User: The target is a Tail E family protein from [Enterobacter] lignolyticus, possibly just one domain of it. Where does this nanobody sit on it?

Target: MTTYTDDVVTLDKPLKRGEQQIETITLLKPTAGTLRGVSLASVANAEVDALIKVLPRMTSPSLTEQEVAALELPDLVALAGKVVGFLSPMSAS

Starting nanobody: QVQLQESGGGLVQAGDSLRLSCAASGRILRVELMGWFRQAPGKEREFVAASDWKIYYTDSVKGRFTISRNNAKNTVYLQMNSLKPEDTAVYYCVALIVTRLPGSDGTRRSIYWGQGTQVTVSS

Computed backbone of the complex, before any changes:
């Protein structure tokens, strides 16, 4: 039995919002609205510009584009892996 | 088109060392980051180590694993010392790579993953 148990990423560097910190991000399953104005191919290829646009629409708490653009690269890569997993037929393993 | 090819995995005993390699090939303008994630049976894929202008390690491998790069070969290495059974996992190479779009002067900045190499540490 192959399962994807949770769509949660723990950030290596927590995001700071005022005095609050965001340490974990839940990835939401994308809908057609999530991809509005963004090429499916660009997201499936994990293009950084596309990830900056879609991650705000599929994260809880919702990230801003500025916050996504400021992520340390290991955190961006972890989130990107979850996004591609939702959209690629090959990732349904 | 970019390919990442891992090598160096295997079966070893606790306390042993292994060195993983991953080479990126294809029409590459530059490699901005290379690194490693791993996935143990029944667990989520987790970050291990990465190298861009600085070096990153997850806490559980600090002092035991060393990441290094040969930029001329677009190759990243992970020297894994003092291996423990808890390090048993499939290790995936990851890279952030800029490529040139076919038939244009445009570029694409994308994240690529390798197919993984198995590391098994027995007690």
């Amino acid at each position: 039995m192959t399962t994807y148990t949770d769509d949660v990423v723990t950030l290596d560097k927590p995001l700071k919002r005022g005095e609050q910190q965001i340490e974990t991000i839940t990835l939401l399953k994308p809908t057609a609205g999530t991809l509005r104005g963004v090429s499916l191919a660009s997201v499936a290829n994990a293009e950084v510009d596309a990830l900056i646009k879609v991650l705000p629409r599929m994260t809880s708490p919702s990230l801003t584009e500025q916050e996504v653009a400021a992520l340390e690269l290991p955190d961006l890569v972890a989130l990107a892996g979850k996004v591609v997993g939702f959209l690629s037929p090959m990732s349904a393993s | 088109q970019v390919q990442l090819q891992e090598s160096g995995g295997g079966l070893v005993q606790a306390g042993d060392s292994l060195r993983l390699s991953c080479a990126a090939s294809g029409r590459i303008l530059r490699v901005e980051l290379m690194g490693w994630f791993r996935q143990a049976p029944g667990k989520e894929r987790e970050f291990v180590a990465a190298s861009d202008w600085k070096i990153y390690y997850t806490d559980s491998v600090k002092g035991r694993f060393t990441i290094s790069r040969n930029n001329a070969k677009n190759t990243v290495y992970l020297q894994m010392n003092s291996l423990k059974p808890e390090d048993t996992a499939v290790y995936y190479c990851v890279a952030l790579i800029v490529t040139r779009l076919p038939g244009s002067d445009g570029t694409r900045r994308s994240i690529y993953w390798g197919q993984g190499t198995q590391v098994t540490v027995s007690s």

Expert: The site spans target Asn45 to Val48 and a mostly helical stretch from Glu72 to Lys82. The nanobody's CDR3 runs along the former, while its CDRs and framework cover the latter. All structures and binding changes here are computed predictions, not laboratory measurements. Numbering is sequential along each chain, and residues are the nanobody's unless assigned to the target.

User: What does Asp52Trp/Arg109Val/Ser110Leu do?

Expert: It is predicted to be very damaging. Originally, Asp52 touches target Leu73, Arg109 pairs backbones with target Val48, and Ser110 hydrogen-bonds to target Asn45's backbone. The candidate has no reliable pose, so its contacts are unknown.

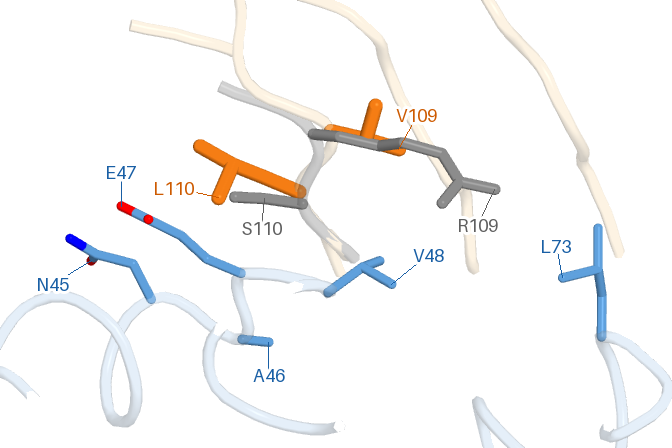
Arg109Val/Ser110Leu laid onto the earlier pose near target Asn45 to Val48, with old side chains gray, new ones orange and target residues blue. Throughout, dashed lines are the polar contacts of just the one model drawn; a bond that most other predictions lack is treated as absent in the text.

User: And Asp52Ile/Arg109Met?

Expert: Predicted binding is far weaker. Charged residues beside target Leu73 and Val48 become hydrophobic, seemingly a good match, yet the model cannot place the nanobody confidently.

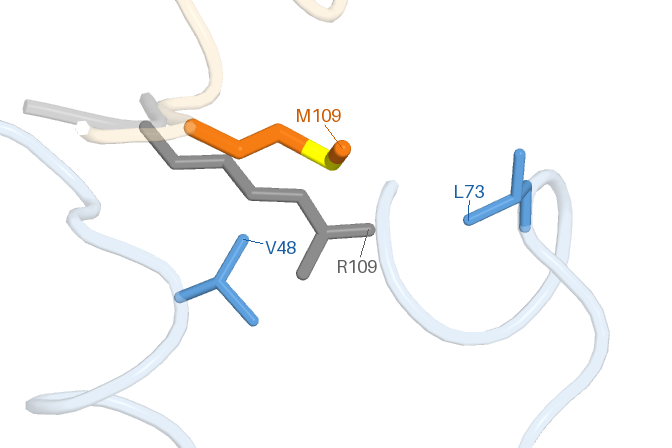
Arg109Met near target Val48 and Leu73.

User: How about Tyr56Gly/Arg109Lys?

Expert: It is much less likely to bind, by the model. Lysine keeps the charge beside target Val48, while glycine removes the ring resting on target Pro74. No dependable pose shows which matters.

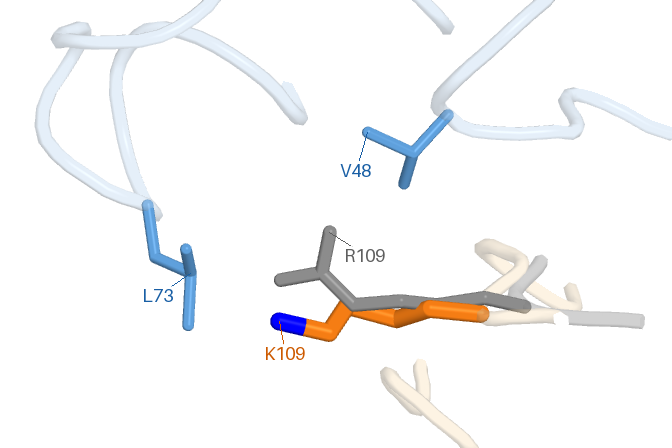
Arg109Lys beside target Val48 and Leu73.

User: What about Arg30Ser/Ser104Thr?

Expert: The pair is predicted to be tolerated, with binding about unchanged. Neither loop position steadily touches the target, before or after. The starting design remains the incumbent, the best so far, on which candidates are built.

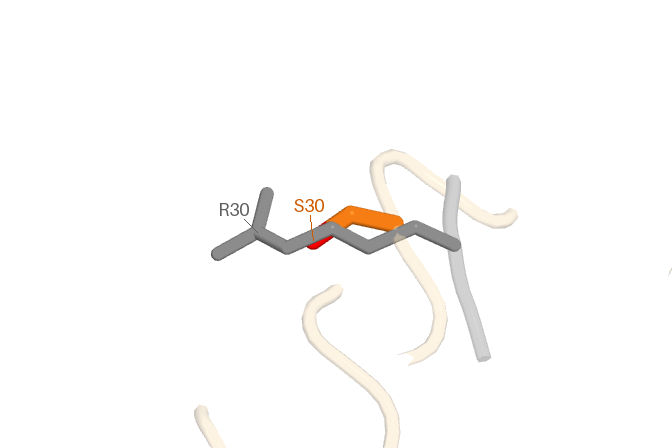
Arg30Ser, with no target residue near enough to draw.

User: And Asp52Ser/Ile55Thr?

Expert: This candidate is predicted to bind better and becomes the incumbent. In CDR2, Ser52 only grazes target Leu73, where aspartate sat against it, and position 55 still makes no lasting contact. Lys54 also loses its salt bridge to target Glu72, so these changes don't explain the gain.

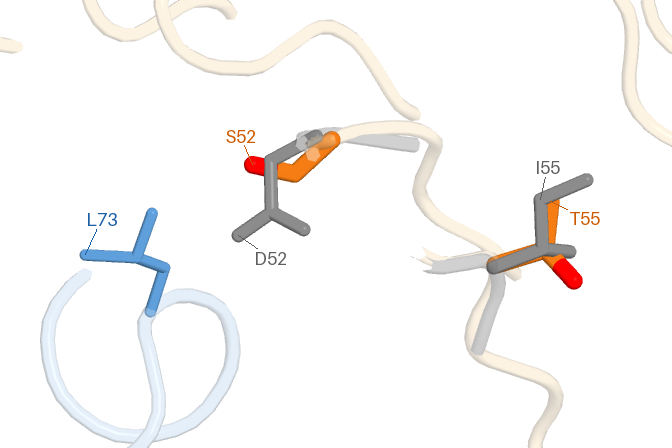
Asp52Ser/Ile55Thr with target Leu73.

User: What happens with Lys54Gln/Tyr56Met/Arg109Met?

Expert: It is predicted to bind far more weakly. The incumbent's Tyr56 hydrogen-bonds to target Glu72, and Lys54 brushes it. Those contacts vanish, while the methionines preserve the ones with target Pro74 and Val48. Leaving that glutamate without polar partners may be costly.

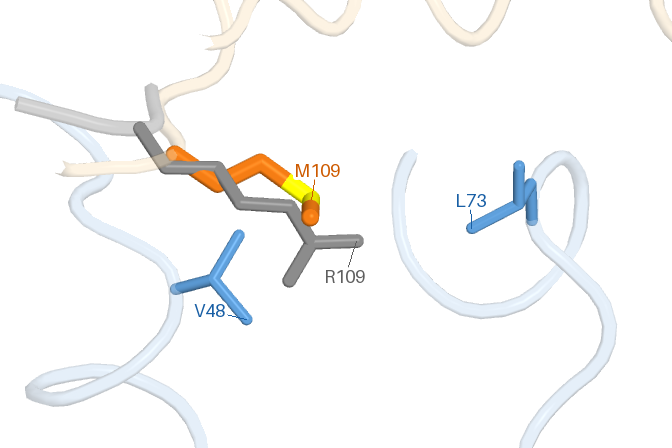
Arg109Met alongside target Val48 and Leu73.

User: And Tyr56Met/Arg108Tyr?

Expert: Predicted binding is much weaker. Met56 reaches target Pro74 but lacks the hydroxyl that bonds to target Glu72. Tyr108 gives up arginine's contact with target Glu47. Either loss could contribute.

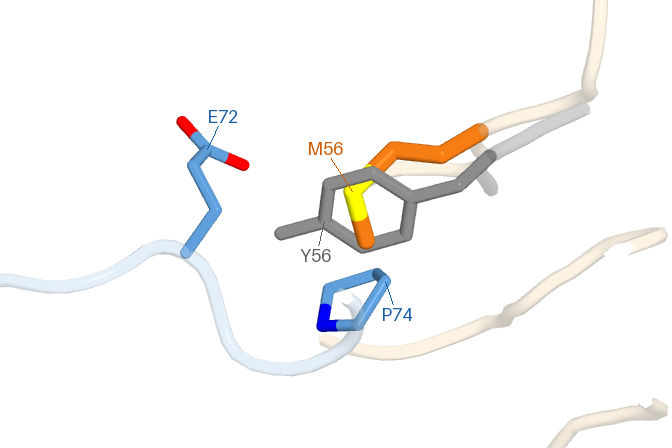
Tyr56Met near target Glu72 and Pro74.

User: How does Tyr56Leu/Ser110Lys fare?

Expert: It is predicted to bind far worse. Leu56 touches target Asp12 and Pro74, Lys110 lies against target Asn45 and Glu47, and Leu33 gains target Pro74. However, the hydrogen bonds to target Glu72 and Asn45 disappear, and extra packing apparently doesn't compensate.

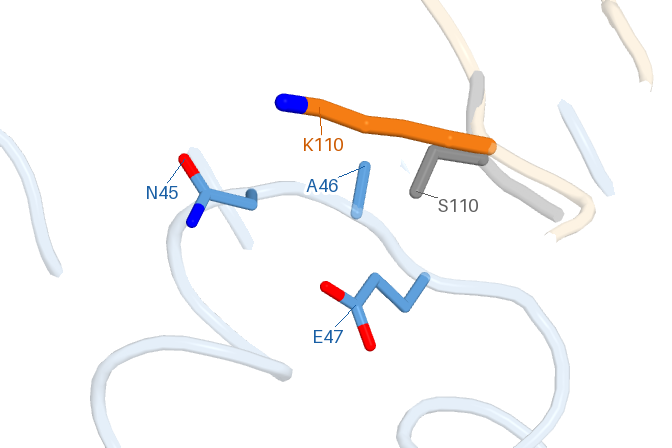
Ser110Lys beside target Asn45, Ala46 and Glu47.

User: What about Leu96Tyr/Ile111Val?

Expert: These swaps are predicted to be highly damaging. Tyr96 keeps leucine's contact with target Leu73 and extends to target Val48. Val111 retains the backbone bond to target Ala46 and contact with target Val77. Ser110 loses its hydrogen bond, perhaps because the bulky ring shifts CDR3.

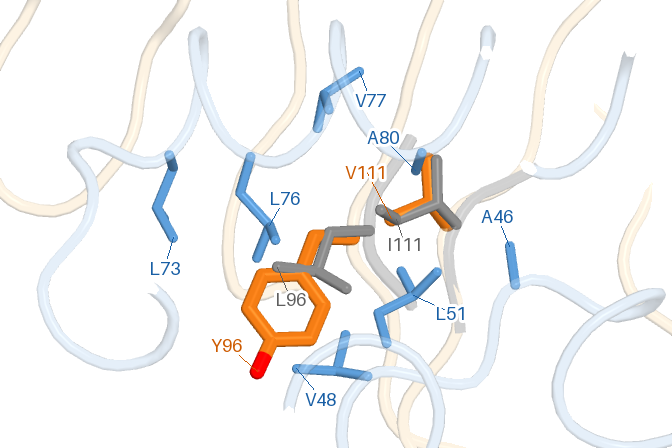
Leu96Tyr/Ile111Val among target Ala46, Val48, Leu73 and Val77.

User: And Arg108Asn/Ile111Trp?

Expert: By the model, binding is far less likely. The incumbent's Arg108 meets target Glu47, and Ile111 nestles against target Val77. Tryptophan may be too large there, though without a trustworthy pose that is conjecture.

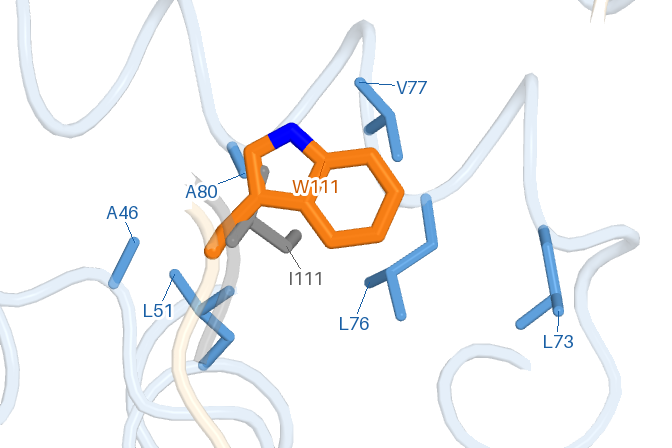
Ile111Trp laid onto the earlier pose near target Ala46, Val77 and Ala80.

User: What does Leu33Tyr/Arg109Thr/Ser110Asp do?

Expert: It is predicted to bind much worse. The replaced residues contact target Leu73, Val48 and Asn45, respectively, and no clear new pose emerges. One possible factor is repulsion between Asp110 and target Glu47.

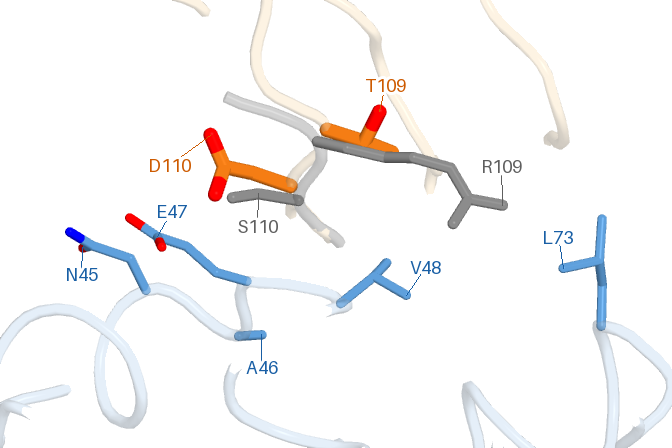
Arg109Thr/Ser110Asp along target Asn45 to Val48.

User: And Ala50Val/Arg108Gln?

Expert: Predicted binding is far weaker. Val50 reaches target Pro74, which alanine doesn't, and Gln108 still touches target Glu47. The contacts leave this unexplained, though lost charge or crowding could matter.

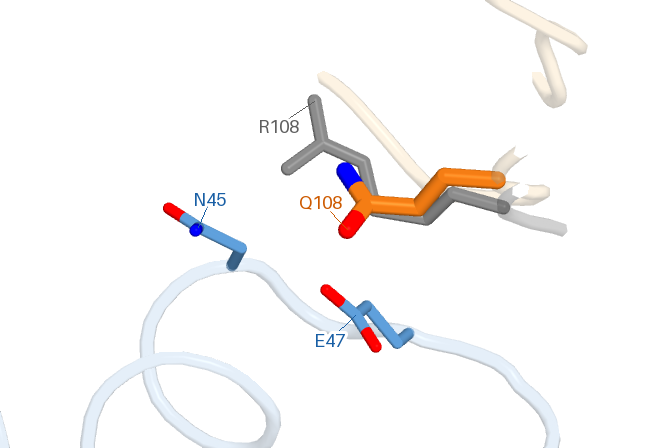
Arg108Gln near target Asn45 and Glu47.

User: How about Leu33Met/Lys54Arg/Val94Leu?

Expert: This candidate is predicted to bind more weakly. Met33 keeps target Leu73 and adds target Val77, which position 94 still touches. Arg54, like lysine, only skims target Glu72. No lost contact accounts for the decline.

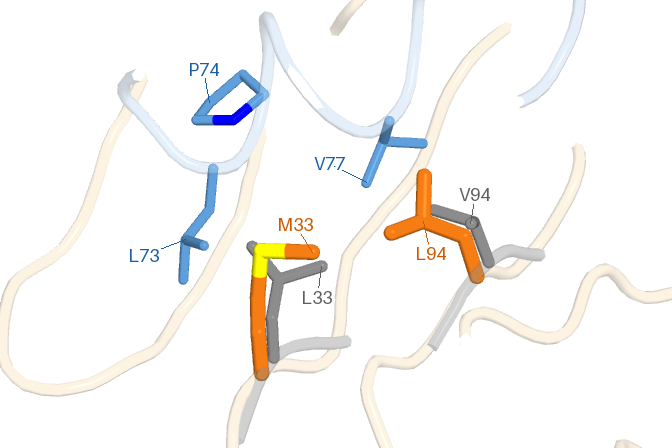
Leu33Met/Val94Leu facing target Leu73, Pro74 and Val77.

User: What about Leu33Lys/Ser52Leu/Arg108Ile?

Expert: The combination is predicted to be very damaging. It puts a charge where Leu33 meets hydrophobic target Leu73, enlarges nearby Ser52, and removes the positive charge beside target Glu47. Any could hurt, but the new pose is too uncertain to tell.

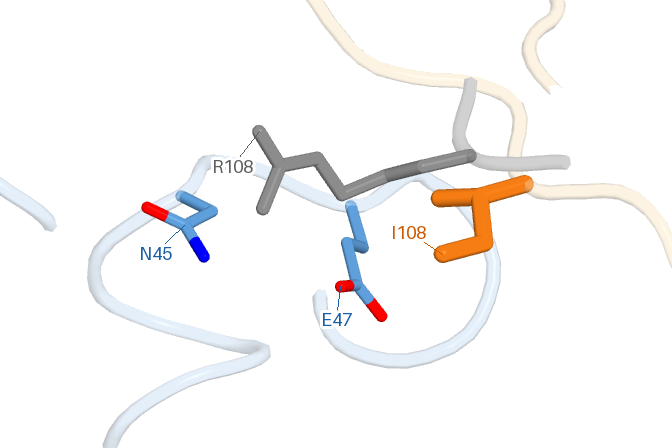
Arg108Ile beside target Asn45 and Glu47.

User: And Val94Thr/Leu96Ile/Ile111Val?

Expert: It is predicted to bind more tightly and becomes the incumbent. Thr94 stays on target Val77, Ile96 now spans target Leu73 and Val77, and Val111 adds target Ala80 to the old contacts. Lys54 regains its salt bridge with target Glu72, and Tyr56 settles against that glutamate. Compact, beta-branched side chains may seat the target helix better. Ile111Val also appears in the unfavorable pairing with Leu96Tyr, so it earns no credit alone.

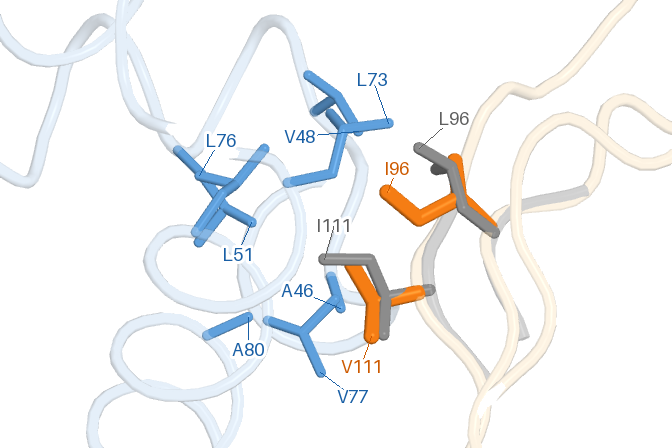
Leu96Ile/Ile111Val among target Ala46, Leu73, Val77 and Ala80.

User: What happens with Lys54Leu/Ile96Gly/Arg109Tyr?

Expert: It is much less likely to bind, by the model. Leucine cannot form the salt bridge to target Glu72, and glycine has no side chain to cover target Leu73 and Val77. With the pose unresolved, Tyr109's pairing with target Val48 is unknown.

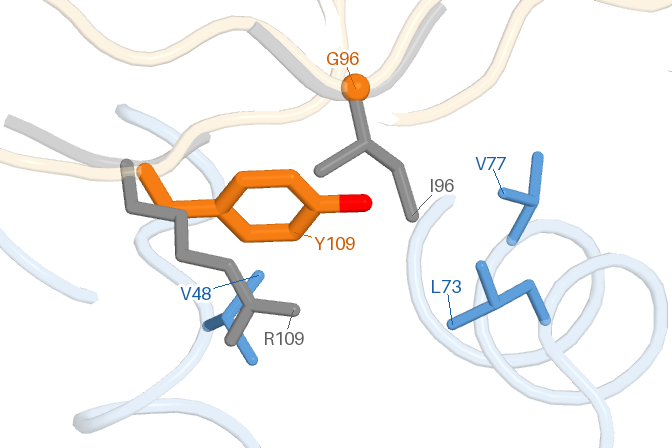
Ile96Gly/Arg109Tyr laid onto the earlier pose near target Val48, Leu73 and Val77.

User: And Arg108Asn/Arg109Tyr?

Expert: Predicted binding is weaker. Tyr109 keeps the backbone bond to target Val48, and Val111 gains packing against target Ala46. But Asn108 trades a salt bridge with target Glu47 for a hydrogen bond, and Ser110 releases target Asn45, plausibly loosening the loop.

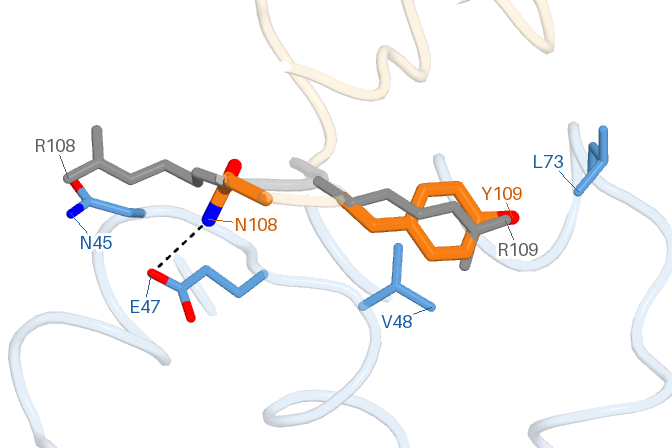
Arg108Asn/Arg109Tyr near target Asn45, Glu47 and Val48.

User: How does Thr94Ile/Arg108Lys/Ser110Asn fare?

Expert: It is predicted to bind far worse. Ile94 still meets target Val77, and Lys108 preserves the salt bridge. Asn110 leans on target Glu47 instead of bonding to target Asn45's backbone, a possible cause that this candidate doesn't isolate.

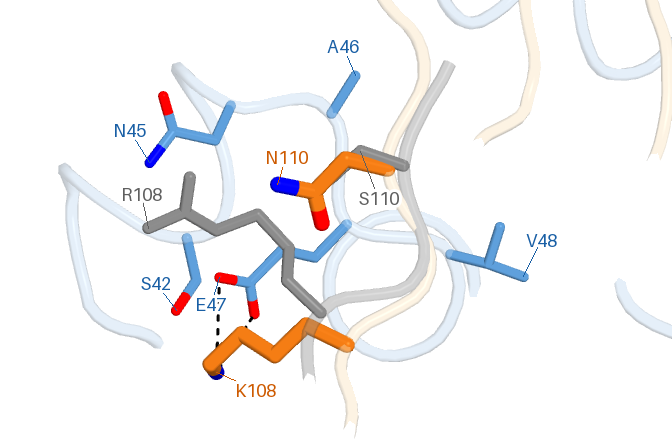
Arg108Lys/Ser110Asn beside target Asn45 to Val48.

User: What about Leu33Ile/Ser52Tyr/Trp53Tyr?

Expert: These swaps are predicted to be strongly damaging. Ile33 adds target Pro74, Tyr52 covers target Leu73 more fully than serine, and position 53 remains without steady contact. Meanwhile, target Glu72 loses Lys54's salt bridge and Tyr56's packing, suggesting that added bulk displaces CDR2.

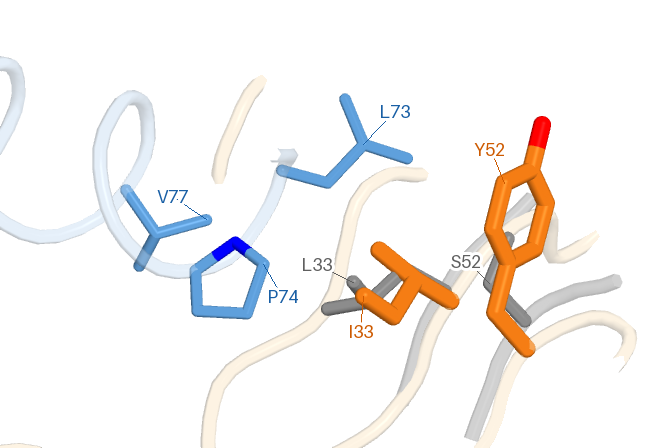
Leu33Ile/Ser52Tyr facing target Leu73, Pro74 and Val77.

User: Which design is best overall, and what does this target want?

Expert: The incumbent, carrying Asp52Ser/Ile55Thr/Val94Thr/Leu96Ile/Ile111Val, is predicted to bind far better than the start, with a confidently modelled interface.

Final nanobody: QVQLQESGGGLVQAGDSLRLSCAASGRILRVELMGWFRQAPGKEREFVAASSWKTYYTDSVKGRFTISRNNAKNTVYLQMNSLKPEDTAVYYCTAIIVTRLPGSDGTRRSVYWGQGTQVTVSS

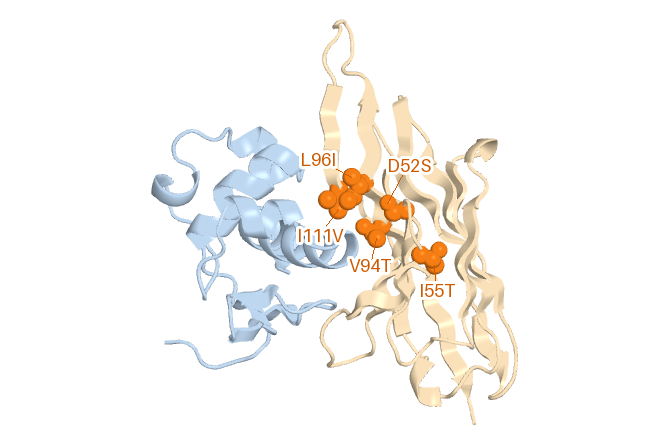
The final complex, with the target pale blue, the nanobody pale orange and side chains that differ from the start as orange spheres.

The predictions favor a closely fitted, largely hydrophobic center. Leu33, Thr94, Ile96 and Val111 cover target Leu73, Val77 and Ala80 with modest side chains. Framework Phe37, Phe47 and Trp113 add aromatic packing and Glu44 pairs with target Lys82, though no swap tests these.

Around that center, they favor polar partners: positive Lys54 and hydrogen-bonding Tyr56 for target Glu72, positive Arg108 for target Glu47, and small Ser110 for target Asn45's backbone. Arg109 and Val111 pair their backbones with target Val48 and Ala46.

Because the swaps come in groups, individual preferences remain inferences. Still, the predictions favor keeping Tyr56 and Arg108 through Ser110, and avoiding bulk at 52, large aromatics at 96 or 111, and extra packing that costs a hydrogen bond or salt bridge.